A protein surface crowded with arginine and lysine poses an awkward chemical problem. These side chains are long and flexible, and their charged tips are well solvated, so a binder has to repay whatever water it displaces. The target here, large ribosomal subunit protein uL22 from Phycisphaerae, presents such a surface across helices and neighbouring loops. The binder is a 120-residue nanobody (VHH).

Target sequence, possibly a single domain of the protein: MPYTNVHRGARISPTKVRPVMDLIRSKPIDQADSILRMCKRRAAVYILRALDAARENARSAGDLTSDQMRRLVVSDARVDSGPTMKRFQPKDRGRAHAIKKRTSHITIAVDVK

Starting nanobody: QVKLQQSGGGLVQPGGSLRLSCAASESIINALATGWYRQAPGNQRELVATILILDYTGYADSVKGRFTISRDNAKNTVYLQMNNLEPGDTAVYYCNLQFDGDDDDTIDYWGQGTQVTVSS

Structure prediction before any mutation:
Amino acid sequence: MPYTNVHRGARISPTKVRPVMDLIRSKPIDQADSILRMCKRRAAVYILRALDAARENARSAGDLTSDQMRRLVVSDARVDSGPTMKRFQPKDRGRAHAIKKRTSHITIAVDVK
Amino acid sequence: QVKLQQSGGGLVQPGGSLRLSCAASESIINALATGWYRQAPGNQRELVATILILDYTGYADSVKGRFTISRDNAKNTVYLQMNNLEPGDTAVYYCNLQFDGDDDDTIDYWGQGTQVTVSS
């Protein structure tokens, strides 16, 4: 049974997230954690938060032994497009300009292998 | 332009310790990442230790348990405490400060480098 966390509305485009997800997909959770901590990309922080939460969901459910917790792998690592937000950003001369900010929904699931 | 001033390197015997410092000319509290790289002669520069935003830390396998990265936001300074130094740690060490740029790009700033030499 997979233990999942979704971080909704992350302020990052999906195209920036996917390459980092590809690095950790199907990896043991401890290896994925190490990869993300050495990955100097903004996406890695959002993914680490989701990974930490998924691991904690598995622990708090109480259904796994300590050995099973150590054997968790990243069974799902995907990103979906979230809402695109319109923002008005100050530019020059006090004028605001409309810009679009993409968001992502980051899904991390862990399961015993 | 952010300027990074490094200090704390030098010559040390195996088993010794050094503490490297990297002072930034501007606030580091909102940095996406900060960290330390090293480069030995003939090798590519390698990431040694890093602090990501939200204070996640990462270490290269070769230094885990011996090196500790930290920062002092009030002093805009990043530190690398290096314990149980080995001859293989001999390199020029560079601090790096990374900020978000436009359109999901990043902006990197580098320190000038400091020599660390571990020899008997």
């Amino acid at each position: 049974m997979p233990y999942t966390n979704v971080h909704r509305g992350a302020r990052i485009s999906p195209t920036k997230v996917r390459p980092v997800m590809d690095l950790i997909r199907s990896k043991p959770i401890d290896q994925a954690d190490s990869i993300l901590r050495m990955c100097k990309r903004r996406a890695a922080v959002y993914i680490l938060r989701a990974l930490d939460a998924a691991r904690e969901n598995a622990r708090s459910a109480g259904d796994l032994t300590s050995d099973q917790m150590r054997r968790l792998v990243v069974s799902d690592a995907r990103v979906d497009s979230g809402p695109t937000m319109k923002r008005f950003q100050p530019k020059d001369r006090g004028r605001a300009h409309a810009i679009k900010k993409r968001t992502s929904h980051i899904t991390i699931a862990v399961d015993v292998k | 332009q952010v300027k990074l001033q490094q200090s704390g390197g030098g010559l040390v015997q195996p088993g010794g310790s050094l503490r490297l410092s990297c002072a930034a000319s501007e606030s580091i509290i909102n940095a996406l990442a900060t960290g330390w790289y090293r480069q030995a002669p003939g090798n590519q520069r390698e990431l040694v230790a890093t602090i990501l935003i939200l204070d996640y830390t990462g270490y290269a396998d070769s230094v885990k348990g011996r090196f500790t990265i930290s920062r002092d936001n009030a002093k805009n300074t990043v530190y690398l405490q290096m314990n149980n130094l080995e001859p293989g740690d001999t390199a020029v060490y560079y601090c790096n400060l990374q900020f978000d740029g436009d359109d999901d790009d990043t902006i990197d700033y580098w320190g000038q480098g400091t020599q660390v030499t571990v020899s008997s």

All structures here are computed, and each verdict rests on a prediction for the interface rather than on a measured affinity. Residues are numbered sequentially along each chain, not by an antibody scheme. Every substitution is in the binder, and each mutant is built on and compared with the reference, the best design so far.

In the starting model, the binder's CDR2 lies against the target's Arg37, Val45, Leu48 and Arg49. Binder Tyr37 and Asn96 hydrogen-bond to target Lys40, while CDR3 aspartates form salt bridges with target Arg42.

## Mutant 1: Leu52 and Asp104

If the binder takes serine in place of Leu52 and valine in place of Asp104, its complex is predicted to form far less readily. In the reference, Leu52 in CDR2 rests against target Arg37, Lys40 and Val45, and Asp104 in CDR3 touches target Lys16 and pairs with Arg42. The mutant cannot be placed reliably on the target. Losing either the nonpolar bulk or the charge could be responsible.

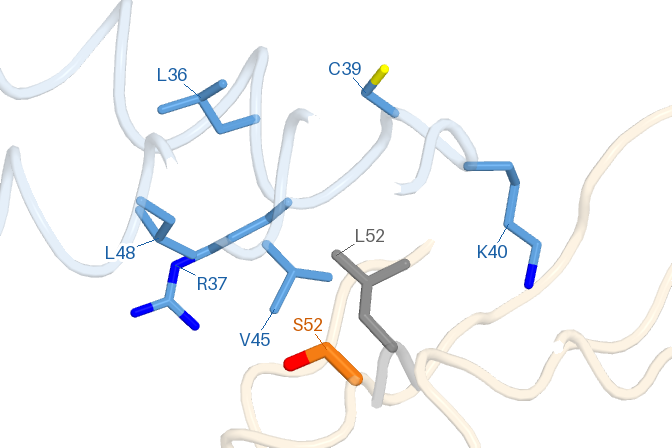
Serine in place of Leu52 near target Arg37, Lys40 and Val45, with the old side chain gray, the new one orange and target residues blue. Throughout, dashed lines are the polar contacts of just the one model drawn; only those that persist from model to model count as bonds in the text.

## Mutant 2: Ala33 and Tyr56

With serine in place of Ala33 and histidine in place of Tyr56, the complex is expected to hold far less tightly than the reference. Ala33 in CDR1 only grazes target Lys40, whereas Tyr56 in CDR2 lies against target Arg37, Leu48 and Arg49 and hydrogen-bonds to Asp52. No dependable binding arrangement emerges. Histidine's shorter reach is a plausible cause, though the serine may contribute.

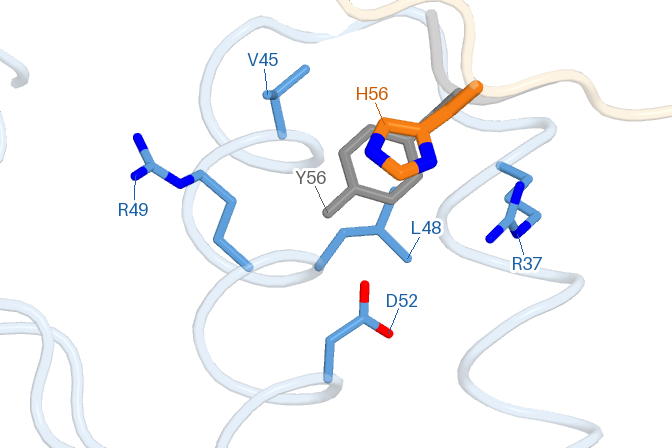
Histidine in place of Tyr56, laid onto the reference pose, near target Arg37, Leu48, Arg49 and Asp52.

## Mutant 3: Tyr59

The predicted consequence of tryptophan in place of Tyr59 is weakened binding. This CDR2 tyrosine merely brushes target Met38, yet the mutant's position on the target becomes uncertain. So slight a contact does not explain the loss.

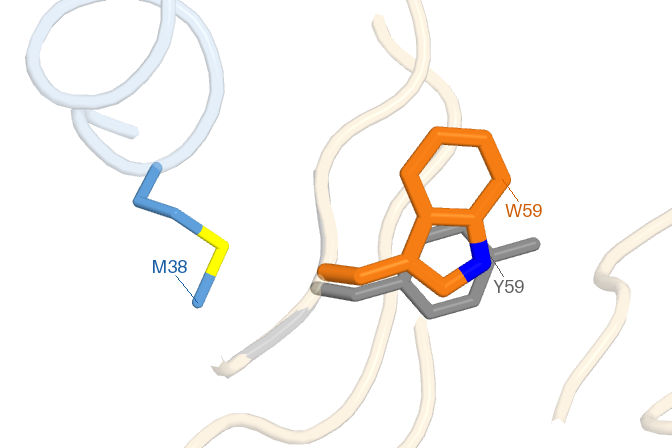
Tryptophan in place of Tyr59, with target Met38.

## Mutant 4: Gly101

Threonine in place of Gly101 stabilizes the modelled complex. Neither residue keeps a steady contact with the target, but neighbouring Asp102 gains a backbone hydrogen bond to the target's Lys101. Threonine allows fewer backbone conformations than glycine, so it may help by steadying CDR3. This mutant becomes the reference.

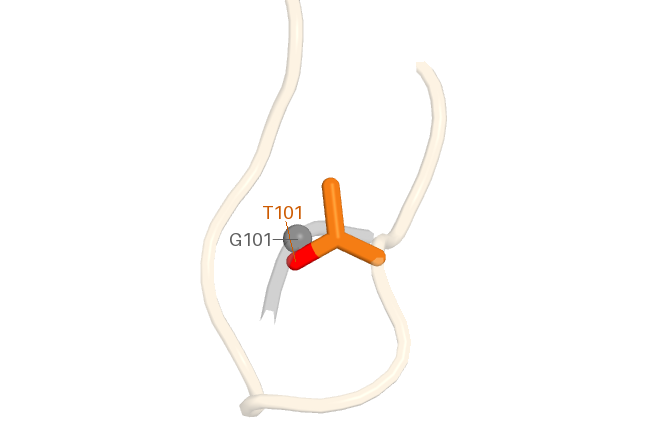
Threonine in place of Gly101, with no target residue close enough to be drawn.

## Mutant 5: Tyr56 and Tyr59

With valine in place of both Tyr56 and Tyr59, the complex is predicted to form less readily. Val56 keeps nonpolar contact with target Arg37 and Leu48 and adds Val45, but has no hydroxyl to offer target Asp52. Val59, like the tyrosine, skims target Met38. The bond from binder Asp102 to target Lys101 also disappears, so the missing hydroxyl may be only part of the cost.

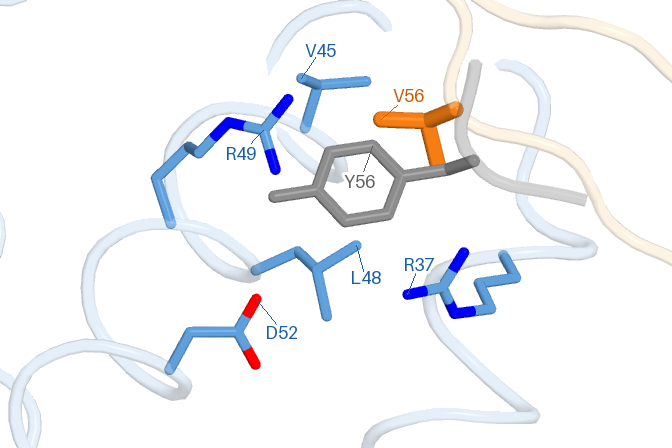
Valine in place of Tyr56, near target Arg37, Val45, Leu48 and Asp52.

## Mutant 6: Leu52 and Tyr59

The variant with tryptophan in place of Leu52 and phenylalanine in place of Tyr59 is computed to bind less tightly than the reference. Trp52 hydrogen-bonds to the backbone of target Arg37 and meets Cys39, Lys40, Arg41 and Ala44, but gives up Val45. Phe59 stays marginal. Binder Asp104 and Asp105 gain bonds to target Lys16, while Ala33 and Tyr37 lose target Lys40 and Ile53 loses target Val45. The large ring may be gaining contacts at the expense of the existing fit.

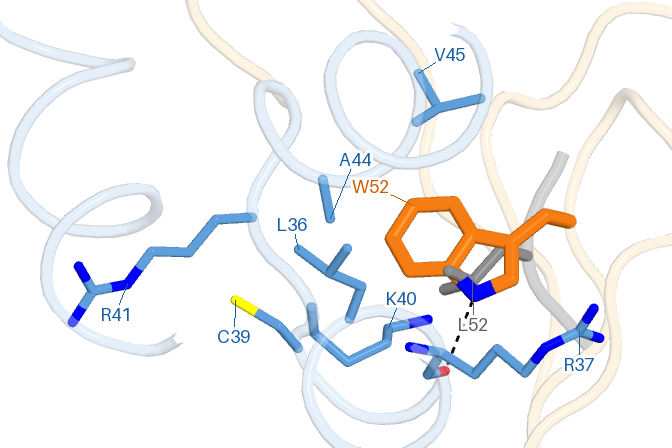
Tryptophan in place of Leu52, among target Arg37, Cys39, Lys40, Arg41, Ala44 and Val45.

## Mutant 7: Thr50 and Tyr56

Valine in place of Thr50, together with asparagine in place of Tyr56, greatly weakens predicted binding. Thr50 in CDR2 lightly touches target Arg37, Met38 and Lys40, and the mutant finds no trustworthy pose. Asparagine can hydrogen-bond, but probably cannot span the distance from target Leu48 to Asp52 as tyrosine does. The valine's share is unknown.

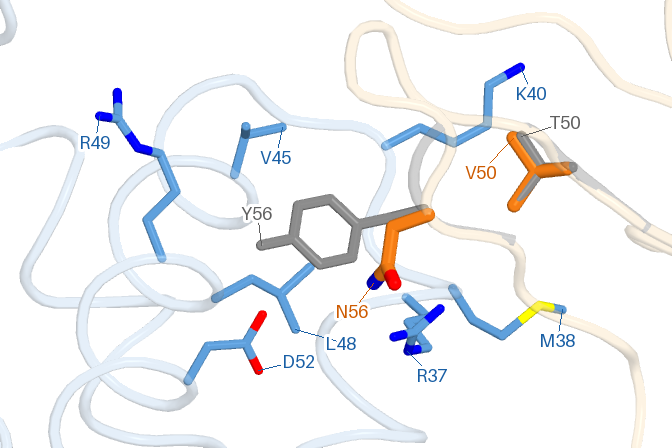
Asparagine in place of Tyr56 and valine in place of Thr50, laid onto the reference pose, near target Arg37, Met38, Lys40, Leu48 and Asp52.

## Mutant 8: Ala33 and Tyr56

Leucine in place of Ala33 with glutamate in place of Tyr56 strongly destabilizes the modelled complex, leaving no well-defined pose. Ala33 sits against target Lys40 in this reference, so leucine could crowd it. Glutamate might seem suited to a basic target, but here it replaces a hydrogen-bond donor to the target's acidic Asp52 and may be repelled.

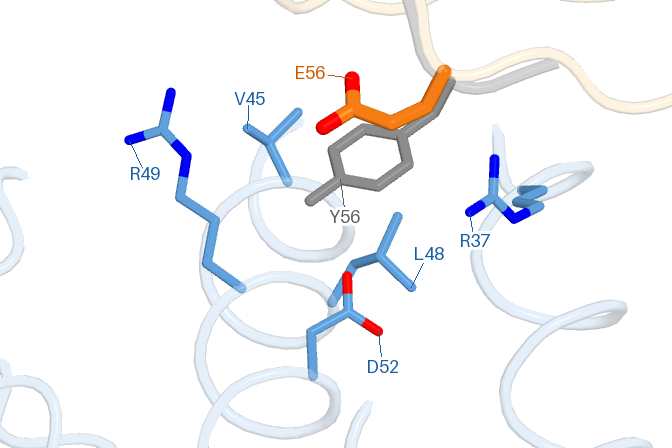
Glutamate in place of Tyr56, near target Arg37, Leu48, Arg49 and Asp52.

## Mutant 9: Gln98 and Phe99

If CDR3 carries serine in place of Gln98 and tyrosine in place of Phe99, the complex is expected to form more readily. Where glutamine hardly reaches target Lys40, serine hydrogen-bonds to it, and binder Asp108 gains a salt bridge to the same lysine. Position 99 makes no steady contact before or after. A better polar setting for the lysine is the likely benefit, although neither substitution is tested alone. Both pass into the new reference.

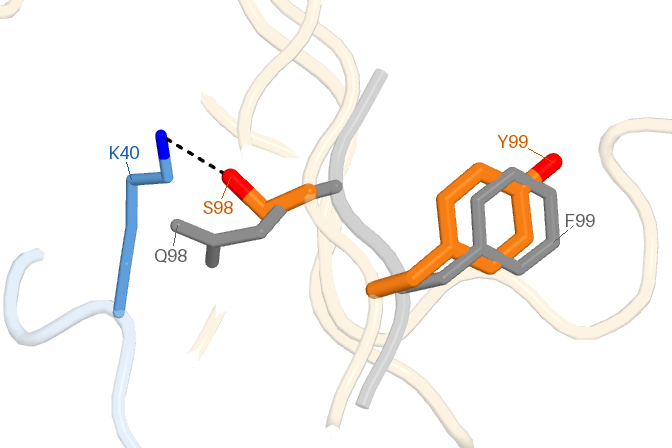
Serine in place of Gln98 and tyrosine in place of Phe99, with target Lys40.

## Mutant 10: Leu52 and Tyr59

With serine in place of both Leu52 and Tyr59, the modelled complex holds far less tightly than the reference. Ser52 abandons target Arg37 and Lys40 and scarcely reaches Val45, which binder Ile53 also loses. Ser59 still grazes target Met38. A small polar residue at 52 probably leaves this nonpolar patch underfilled, though the change at 59 may add to the loss.

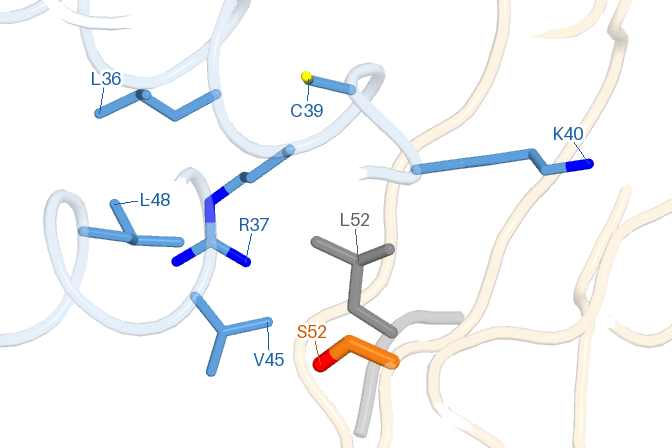
Serine in place of Leu52, near target Arg37, Lys40 and Val45.

## Mutant 11: Tyr56

The predicted consequence of alanine in place of Tyr56 is greatly weakened binding. Packing against target Arg37 and Leu48 dwindles to a faint touch, and the hydrogen bond to Asp52 goes. This lone substitution shows that the tyrosine side chain matters in its own right, without separating ring from hydroxyl.

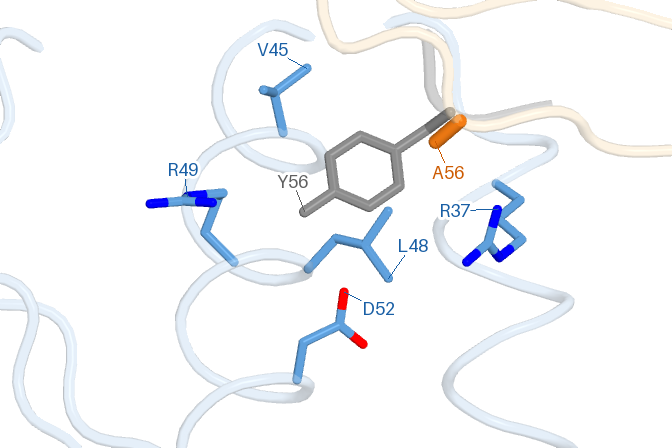
Alanine in place of Tyr56, near target Arg37, Leu48 and Asp52.

## Mutant 12: Gly58

Phenylalanine in place of Gly58 destabilizes the computed complex. The ring packs against target Arg37 and Met38, which this CDR2 glycine only skims. However, binder Thr50 loses target Met38, Leu52 loses target Val45, and Asp102 trades target Lys101 for Lys16. New contacts from binder Leu32 to target Lys40 and from binder Asp104 to target Arg41 apparently do not compensate. The added side chain seems to shift the whole interface.

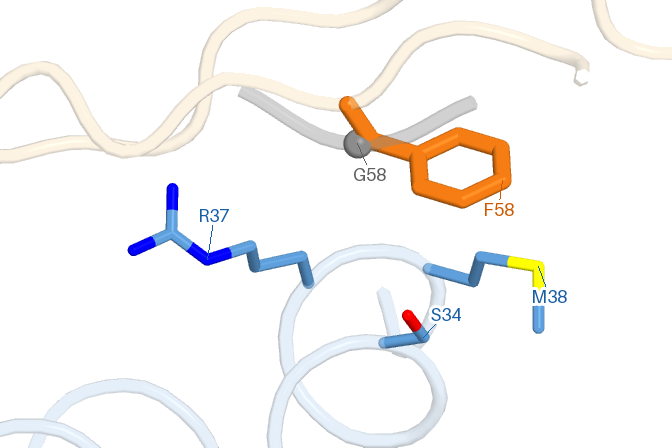
Phenylalanine in place of Gly58, near target Ser34, Arg37 and Met38.

## Mutant 13: Leu54 and Ser98

Given tyrosine in place of Leu54 and glutamate in place of Ser98, the binder is predicted to form its complex far less readily. Tyr54 in CDR2 keeps leucine's contacts with target Val45 and Arg49. Glu98 makes a salt bridge to target Lys40, but binder Asp108 loses its own, so the glutamate may simply displace an existing partner. Binder Thr50 also loses target Met38, and Asp104 loses target Lys16. Neither substitution can be singled out.

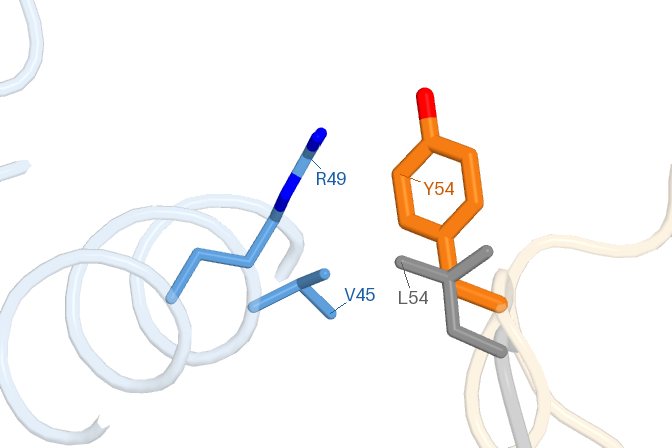
Tyrosine in place of Leu54, with target Val45 and Arg49.

## Mutant 14: Gly58

The variant with leucine in place of Gly58 is expected to bind far less tightly than the reference, and its placement is unresolved. Together with the phenylalanine mutant, this suggests that the spot beside target Arg37 and Met38 needs glycine's compactness or backbone freedom. The contacts do not explain why leucine fares worse than the larger ring.

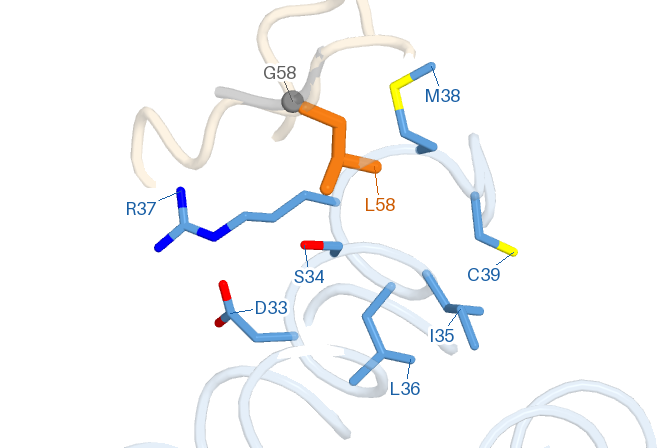
Leucine in place of Gly58, laid onto the reference pose, near target Ser34, Arg37 and Met38.

## Mutant 15: Tyr56 and Tyr59

Glutamate in place of Tyr56, with phenylalanine in place of Tyr59, sharply weakens predicted binding. Glu56 retains target Leu48 but loses Arg37 and Asp52, and forms no salt bridge with the nearby arginines. Phe59 remains at the fringe of target Met38. The visible losses point to position 56, where negative charge seems a poor exchange for the ring and hydroxyl.

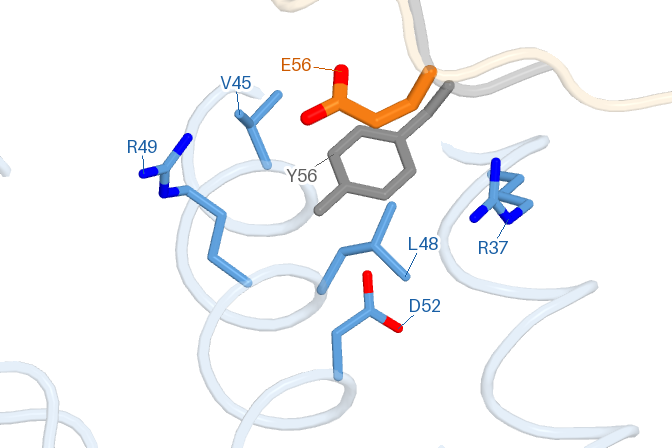
Glutamate in place of Tyr56, near target Arg37, Leu48, Arg49 and Asp52.

## Mutant 16: Ile53 and Tyr56

Leucine in place of Ile53 with histidine in place of Tyr56 greatly destabilizes the modelled complex. Leu53 in CDR2 preserves the contact with target Val45, whereas His56 keeps only target Leu48, losing Arg37 and Asp52. Histidine is the likelier cause, which suggests that an aromatic ring needs tyrosine's reach to serve here.

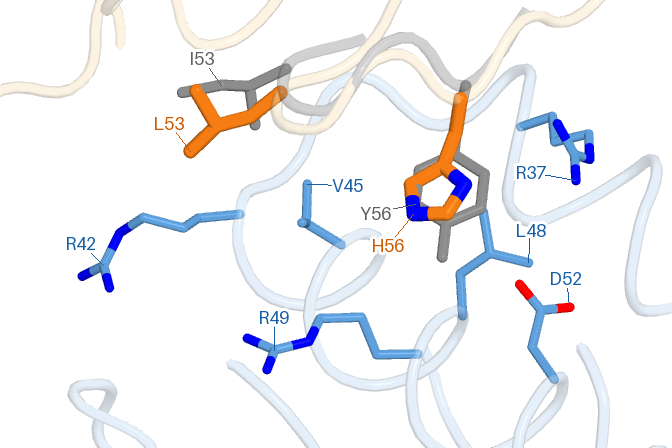
Histidine in place of Tyr56 and leucine in place of Ile53, near target Arg37, Val45, Leu48 and Asp52.

## Mutant 17: Ile53 and Thr57

If CDR2 has arginine in place of Ile53 and isoleucine in place of Thr57, the complex is predicted to form more readily. Arg53 still rests on target Val45, presumably through its aliphatic stem, and Ile57 keeps the backbone hydrogen bond to target Arg37. Binder Asp104 gains contact with target Ile12. These modest changes do not clearly explain the gain or assign it to either substitution. Both are kept.

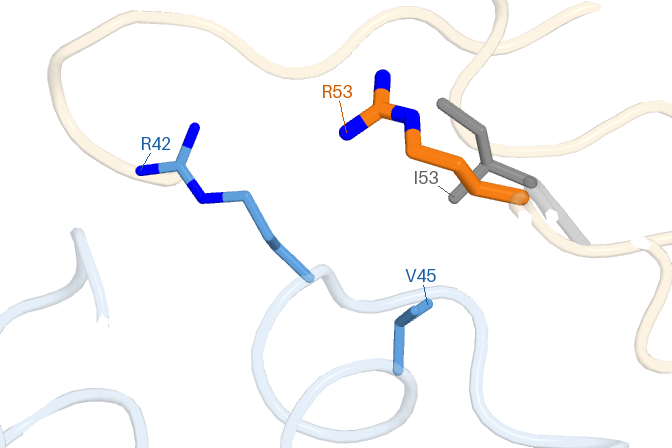
Arginine in place of Ile53, near target Arg42 and Val45.

## What the target wants

The best design overall is mutant 17, which carries Arg53, Ile57, Ser98, Tyr99 and Thr101. It has a confidently modelled interface and is predicted to bind far better than the starting nanobody.

Final nanobody: QVKLQQSGGGLVQPGGSLRLSCAASESIINALATGWYRQAPGNQRELVATILRLDYIGYADSVKGRFTISRDNAKNTVYLQMNNLEPGDTAVYYCNLSYDTDDDDTIDYWGQGTQVTVSS

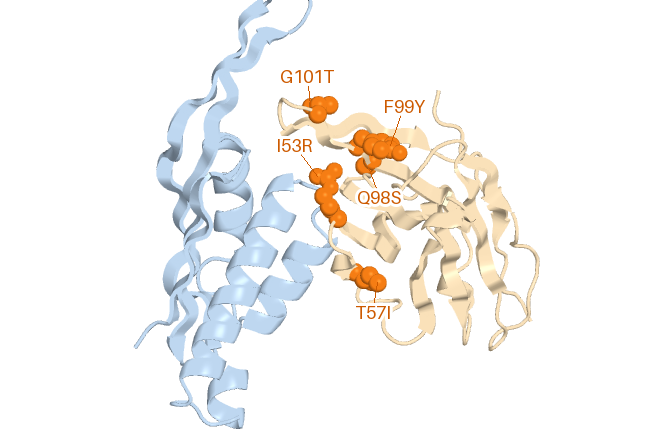
The final complex, with the target pale blue, the binder pale orange and side chains that differ from the start as orange spheres.

The predictions favor a CDR2 that covers the target's nonpolar surface, including its arginine stems. Binder Tyr56 has the strongest support, lying against target Arg37 and Leu48 while hydrogen-bonding to Asp52. Medium-sized, nonpolar Leu52 and Leu54 meet target Val45, as does Arg53, and position 57 binds target Arg37 through the backbone.

For the target's charged tips, the models favor well-placed polar partners. Target Lys40 is held by binder Tyr37, Asn96, the small Ser98 and Asp108. In the acidic CDR3, Asp100 and Asp104 pair with target Arg42, Asp103 with target Lys101, and Asp105 with target Lys16. Threonine is preferred to glycine at binder position 101.

The predictions argue against shortening Tyr56, adding bulk at Gly58 or putting tryptophan at 59. On the weaker evidence of paired substitutions, they also discourage serine or tryptophan at 52 and glutamate at 56 or 98. Extra contacts or negative charge do not appear to pay when they displace interactions already in place.